# Side-chain changes in a minibinder against a Portibacter monooxygenase

The target was an antibiotic biosynthesis monooxygenase from Portibacter, or possibly one domain of it. Its binding site was formed mainly by helices and loops, with nonpolar and charged side chains lying close together. The binder was an 83-residue helical miniprotein. All structures and binding effects described here were computed, and none was measured.

Target sequence: MINRIVRLSFHPDKKADFIQVFEKHQQAMPLLFPSCKSLRLLEDLHHNDVFFTYSTWDSEDVLEDYRASAYFKEIWGTVKPWFNERAQAWSLGEIPV

Starting binder sequence: NSEEERLEAAQKIEVAIDLLFELVEKVKISEKSREIFKSVLRSWRKYFRRAAEEGELSGEEMIRKFEKFRDTLLSLIEQAINQ

Co-folded model of the target and the binder:
């Protein structure tokens, strides 16, 4: 199980556009990439143009298949022009404690 | 629920996915749409291979889930042809 976290920061006038894109993306993902077990959008309570996406994946190879897909490239290409900072991402394993 | 039933379901699903790949290669759609549908097919192939190993779904549940996916994908392909 892979926990994927992505930090995105947008120009303020593009926040609503990003949320709309993400809503459609969240609805499409169970159909397109069933090995994505969850997908959530989170906002930074102290930085109002910053969002985090949180997703879980069966394995690293299915996450990399998604990231290499034409679907991902289309979504990324749509939202990337709206960034006001470089995107950051982490692929994380859970430590069972 | 047996591993044999899951493996039989997975084998039937593999054959059907191969046929869907052939369909996606032949239909008159944009190259962007074609690559998306191929990525979707690869993703579901890996999903069902994992499902056969793990046993969270019975063979019957795997077939029902595949049939729902197949019908949705065929509808999306038909829409893409008409664009």
């Amino acid at each position: 199980m892979i926990n994927r976290i992505v930090r995105l920061s947008f120009h303020p006038d593009k926040k609503a556009d990003f949320i709309q894109v993400f809503e459609k993306h969240q609805q499409a993902m169970p159909l397109l990439f069933p090995s994505c077990k969850s997908l959530r959008l989170l906002e930074d309570l102290h930085h109002n143009d910053v969002f985090f996406t949180y997703s879980t994946w069966d394995s690293e190879d299915v996450l990399e298949d998604y990231r290499a897909s034409a679907y991902f490239k289309e979504i990324w290409g749509t939202v990337k022009p709206w960034f006001n900072e470089r995107a950051q991402a982490w692929s994380l394993g859970e430590i069972p404690v | 629920n047996s591993e044999e039933e899951r493996l039989e379901a997975a084998q039937k699903i593999e054959v059907a996915i191969d046929l869907l790949f052939e369909l996606v290669e032949k239909v008159k759609i944009s190259e962007k749409s074609r690559e998306i549908f191929k990525s979707v097919l690869r993703s579901w192939r890996k999903y069902f291979r994992r499902a056969a190993e793990e046993g969270e779904l019975s063979g019957e549940e795997m077939i029902r889930k595949f049939e729902k996916f197949r019908d949705t994908l065929l509808s999306l392909i038909e829409q893409a042809i008409n664009q």

In the starting model, the binder's second helix made most of the contacts. Its I36 lay against target A70 and Y71, V40 against target L32, S43 against target F33, and Y47 against target P34. Binder W44 touched target L31 and P34, while K46 and R50 paired with target aspartates. From the third helix, T72 reached target L31.

Each mutant was made from the running best, initially this starting design, and compared with it. Changes always refer to binder residues.

## W44N

In the presence of W44N, predicted binding to the target appeared essentially unaffected. The tryptophan had packed against target L31 and P34 and formed a hydrogen bond to the L31 backbone. The smaller asparagine kept the P34 contact and bonded to the backbone of target L32 instead. New contacts from binder I36, S39 and V40 to target E74, S69 and F33, respectively, may have offset the loss of the ring. The starting design remained the running best.

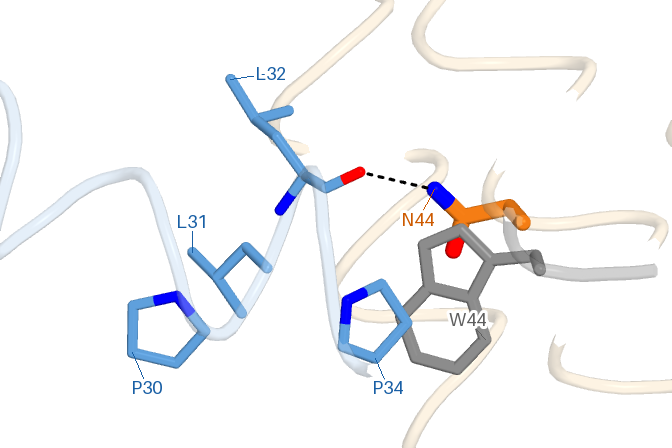
W44N beside target P30, L31, L32 and P34, with the old side chain in gray, the new one in orange and target residues in blue. Only one of the repeated predictions is pictured each time, with dashes for its possible hydrogen bonds; the text follows the consensus of the predictions, so the two can differ.

## K32L and R50H

The K32L and R50H substitutions together greatly enhanced predicted affinity for the target. On the second helix, K32 had only grazed target A70 and E74, whereas leucine packed against E74. Farther along, R50 had formed a salt bridge with target D58, which histidine scarcely reached. Binder F69, on the third helix, also gained contacts with target L31 and P34.

The added packing plausibly outweighed the lost ion pair, although neither change could be credited alone. Both were carried forward in the new running best.

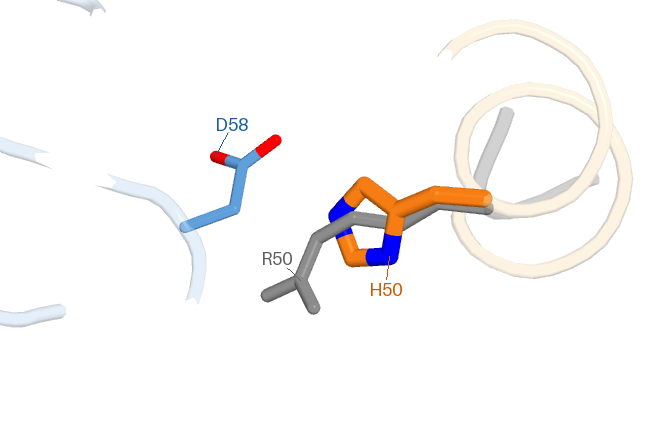
R50H beside target D58.

## W44F and L76F

Our calculations indicated that W44F with L76F strongly disfavored complex formation, and no reliable bound arrangement emerged. Phenylalanine lacks the indole NH through which W44 bonded to the backbone of target L31. At position 76, on the third helix, it added bulk where leucine had only brushed L31. Either could have disturbed the fit, and the pair was discarded.

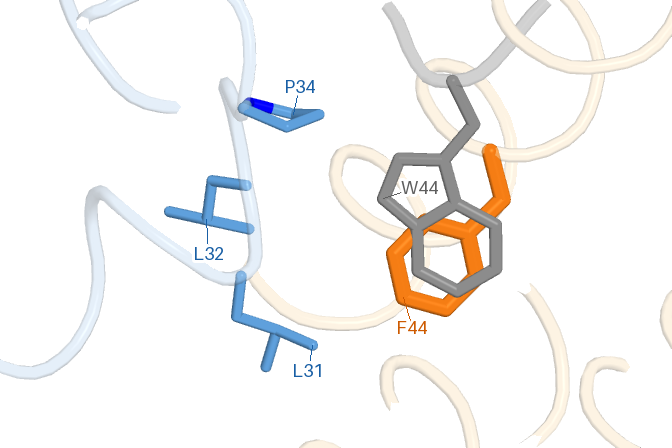
W44F with target L31, L32 and P34.

## Y47M and F69Y

When Y47M and F69Y were applied, contact with the target was expected to weaken sharply. Both original rings had rested on target P34, with F69 also touching target L31. Aromatic faces pack well against proline, and this mutant removed one ring while adding a polar hydroxyl to the other. It could not be placed on the target with confidence, and neither change was kept.

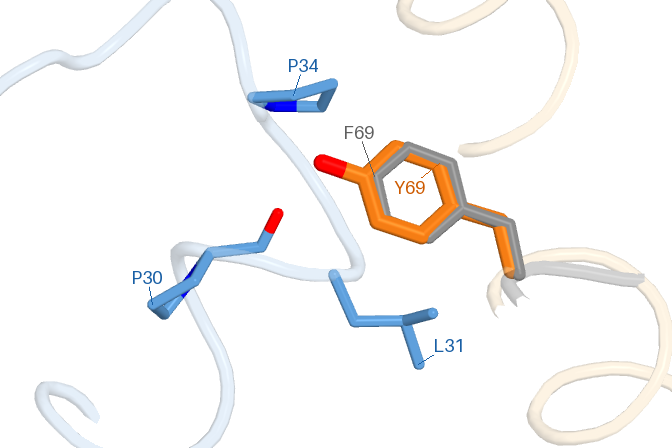
F69Y overlaid on the earlier design's pose, near target P30, L31 and P34.

## T72V

With T72V present, modelled binding appeared about the same. Threonine and valine have nearly the same branched shape, and both packed against target L31. The threonine hydroxyl therefore seemed to matter little at this contact. The running best retained T72.

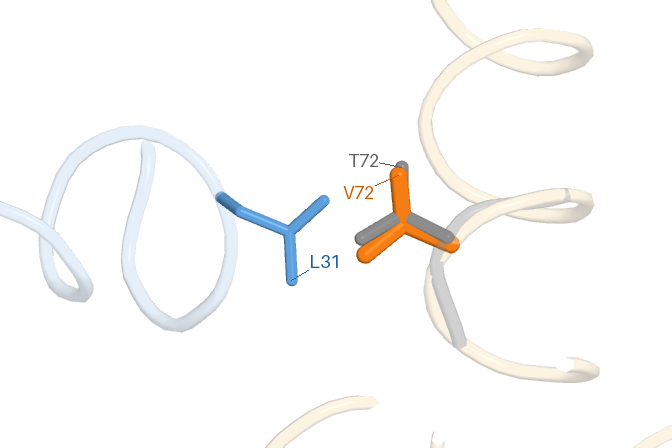
T72V next to target L31.

## W44N and H50R

The W44N and H50R substitutions greatly reduced predicted affinity. Asparagine again gave up the contacts with target L31, bonding to the backbone of target L32 and still touching P34. The restored arginine formed a salt bridge with target D61, where histidine had lain at the edge of D58. Binder S39 and V40 gained contacts, but K46 left target V62, and F69 lost its hold on target L31 and P34.

W44N had been tolerated in the starting design, where F69 did not yet pack on the target. The loss here could thus have reflected the new background, the return of arginine, or both. The mutant was set aside.

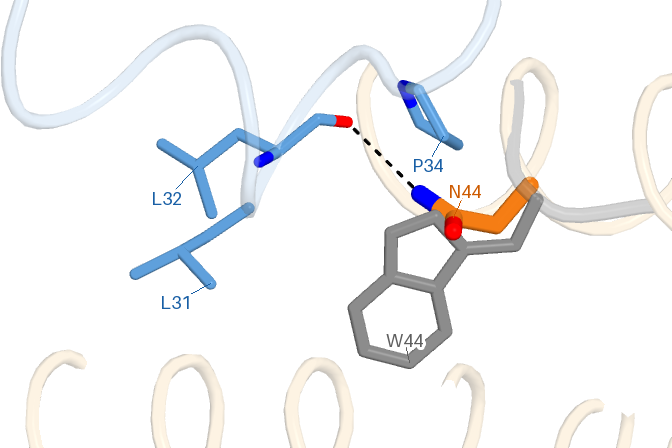
W44N alongside target L31, L32 and P34.

## Y47I

Calculations indicated that Y47I strongly disfavored complex formation. The tyrosine had lain against target P34, and the isoleucine mutant had no dependable pose. Because this was a single change, it suggested that nonpolar character was insufficient here and that the reach or flat face of the ring mattered. Y47 was retained.

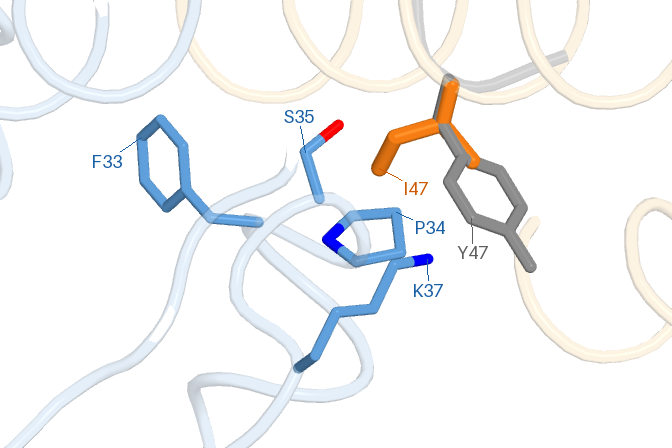
Y47I superimposed on the earlier design's pose, with target F33, P34, S35 and K37.

## S43N

When S43N was applied, contact with the target was predicted to strengthen. Serine, in the middle of the second helix, had touched target F33 and, in the running best, bonded to the backbone of target L32. Asparagine kept the F33 contact and exchanged that bond for hydrogen bonds to both the backbone and the side chain of target S35. Binder V40 also gained contact with F33.

The longer amide, which can both donate and accept hydrogen bonds, probably matched the polar groups of this loop better. This mutant became the running best, carrying K32L, S43N and R50H.

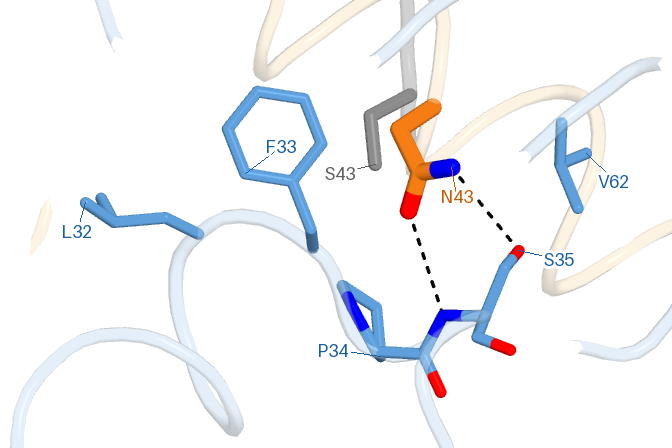
S43N among target L32, F33, P34, S35 and V62.

## E35I

In the presence of E35I, predicted binding appeared greatly diminished, and the model settled on no trustworthy complex. Binder E35 had only skimmed target A70, so its contacts did not explain an effect of this size. The glutamate was kept.

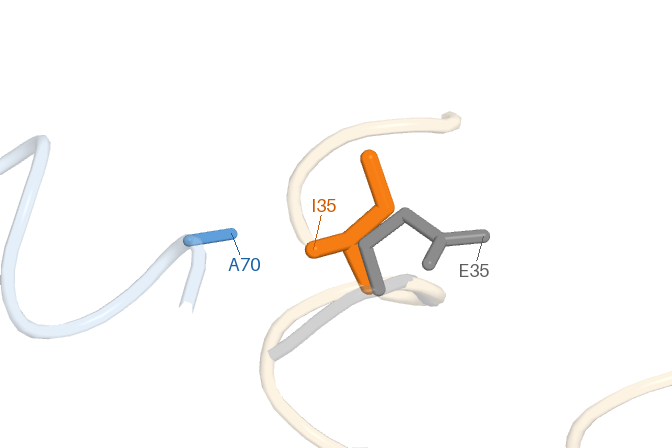
E35I placed on the earlier design's pose, beside target A70.

## V40D

The V40D substitution sharply reduced predicted affinity, leaving no credible bound pose. Valine had nestled against target L32 and F33. Aspartate is similar in size, but burying its charge against these nonpolar side chains would cost it its hydration without supplying a partner. That penalty was the likely cause, and V40 stayed.

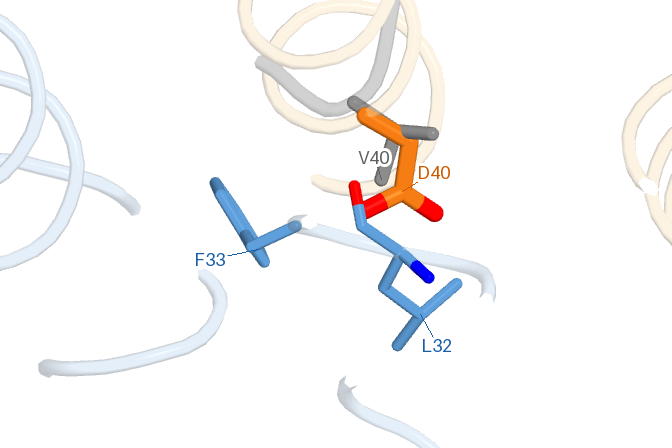
V40D overlaid on the earlier design's pose, with target L32 and F33.

## S39M

Our calculations indicated that S39M strongly disfavored complex formation. Binder S39 had sat just within reach of target F33, S69 and A70. Such light contacts can mark either room to fill or a gap too narrow for anything larger. The methionine mutant could not be positioned reliably, which suggested the latter, and it was dropped.

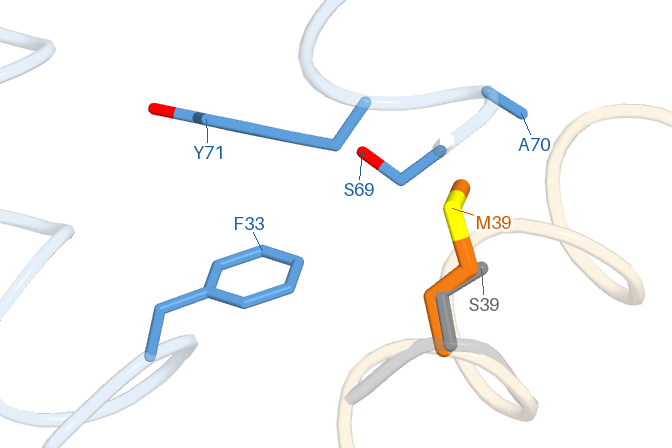
S39M set into the earlier design's pose, near target F33, S69, A70 and Y71.

## L32I and V40I

When L32I and V40I were applied, contact with the target was expected to weaken. At binder position 32, isoleucine packed against target E74 as leucine had. At position 40, it still touched target L32 but lost the contact that valine had made with F33. This hinted that shape mattered there as well as nonpolar character, although the changes were not separated. The running best stood.

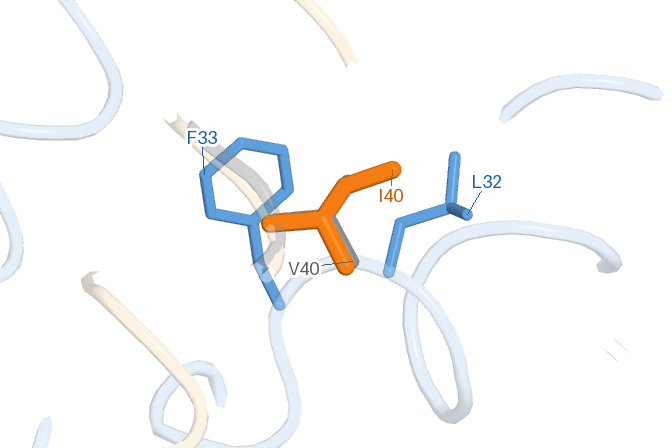
V40I against target L32 and F33.

## K46Y and L76R

With K46Y and L76R present, modelled binding appeared diminished. The lysine had formed salt bridges with target D61 and D65 while lying against V62. Tyrosine kept the V62 contact, touched target D58 and bonded to target S59, but could not pair with the acids as a cation does. Arginine at position 76 remained peripheral, brushing target A28, L31 and L32.

Binder R42 picked up a salt bridge with D65, evidently without making up the difference. The loss of the lysine's charge was a plausible but unisolated cause, and neither change was adopted.

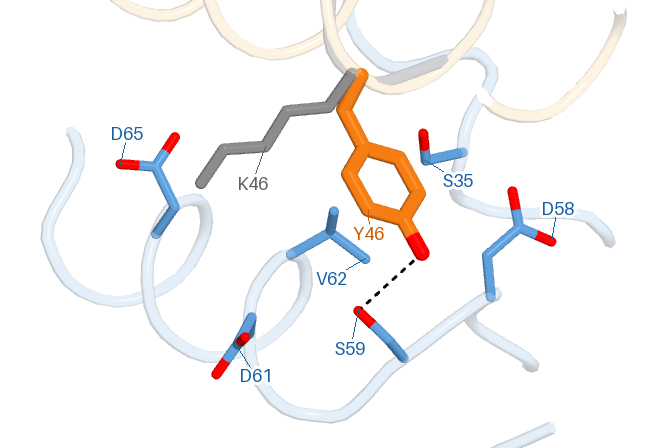
K46Y surrounded by target S35, D58, S59, D61, V62 and D65.

## L32T and E35K

The L32T and E35K substitutions reduced predicted affinity. Threonine still packed against target E74, and lysine, like the glutamate before it, only grazed target A70. The contacts thus offered little explanation, although a smaller nonpolar surface or the charge reversal might have contributed. Both changes were rejected.

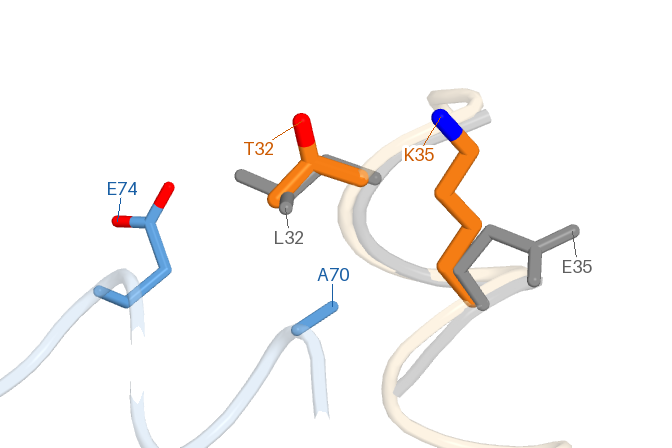
L32T and E35K near target A70 and E74.

## W44I and E56W

Calculations indicated that W44I with E56W strongly disfavored complex formation, yielding no convincing pose. Isoleucine could not reproduce the hydrogen bond from W44 to the backbone of target L31, and it offered less surface to L31 and P34. In a binder loop, E56W removed the carboxylate that had paired with target K37. Either loss could have been responsible, and the running best was unchanged.

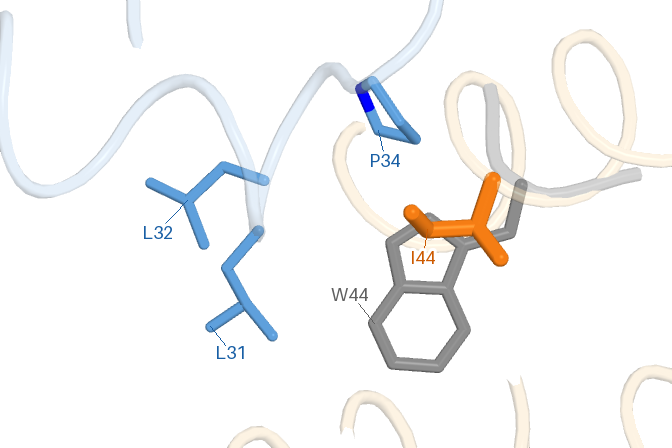
W44I superimposed on the earlier design's pose, beside target L31, L32 and P34.

## F69V

When F69V was applied, contact with the target was predicted to weaken greatly. Phenylalanine had spanned target L31 and P34, whereas valine reached only L31. A new hydrogen bond from binder W44 to the backbone of target L32 did not compensate. The result pointed to the value of covering P34 from the third helix, and F69 was kept.

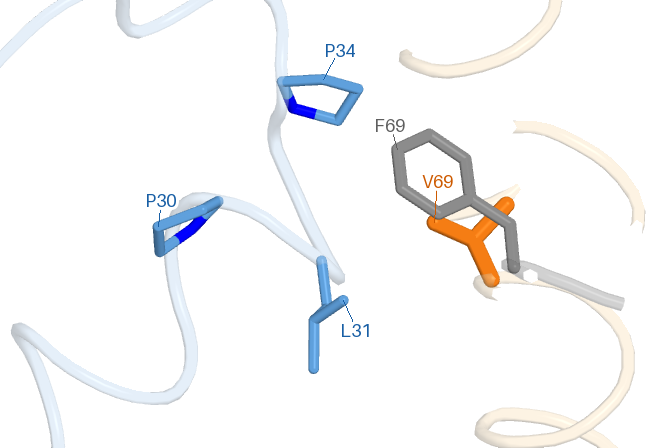
F69V with target P30, L31 and P34.

## F69Y

In the presence of F69Y alone, predicted binding appeared greatly diminished, with no reliable complex. Tyrosine preserved the ring that had packed against target L31 and P34, so the added hydroxyl presumably crowded the site or was buried without a partner. The change was not adopted. Since it was this damaging by itself, the earlier mutant pairing it with Y47M revealed little about methionine at position 47.

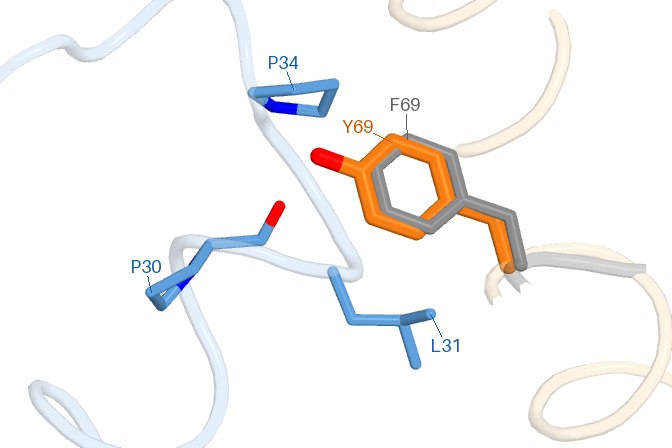
F69Y laid over the earlier design's pose, next to target P30, L31 and P34.

## The design with K32L, S43N and R50H

The best design overall carried K32L, S43N and R50H. Its interface was modelled with confidence, and its predicted binding was far better than that of the starting design.

Final binder sequence: NSEEERLEAAQKIEVAIDLLFELVEKVKISELSREIFKSVLRNWRKYFRHAAEEGELSGEEMIRKFEKFRDTLLSLIEQAINQ

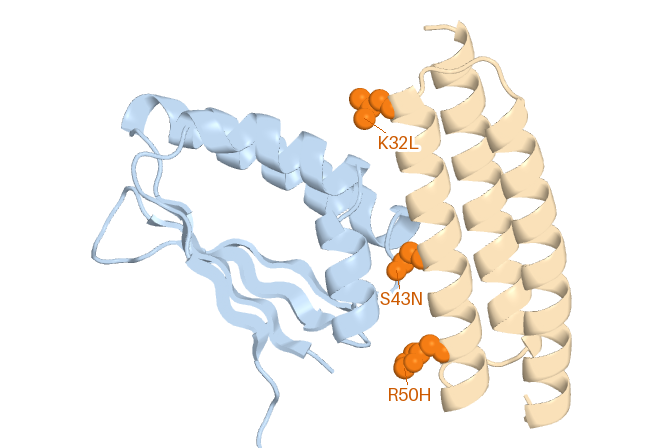
The whole final complex, with the target in pale blue, the binder in pale orange and the side chains that differ from the start as orange spheres.

## What the predictions favored

The predictions favored a close-fitting nonpolar cover over target L31, L32, F33 and P34. Binder F69 and Y47 supplied rings against P34, and V40 supplied a compact side chain against L32 and F33. W44 combined packing with a backbone hydrogen bond, although asparagine had matched it in the starting design. Position 72 accepted threonine or valine, and I36, never varied, covered target A70 and Y71.

Around this patch, the calculations preferred asparagine at binder position 43 to bond with target S35. Leucine at position 32 and histidine at position 50 were favored as a pair. The best design also kept K46 opposite target D61 and D65, and E56 opposite target K37, though neither was varied alone.

The changes to avoid, by these predictions, were aspartate at position 40, a long side chain such as methionine at 39, isoleucine at 35 or 47, and either shrinking F69 or giving it a hydroxyl.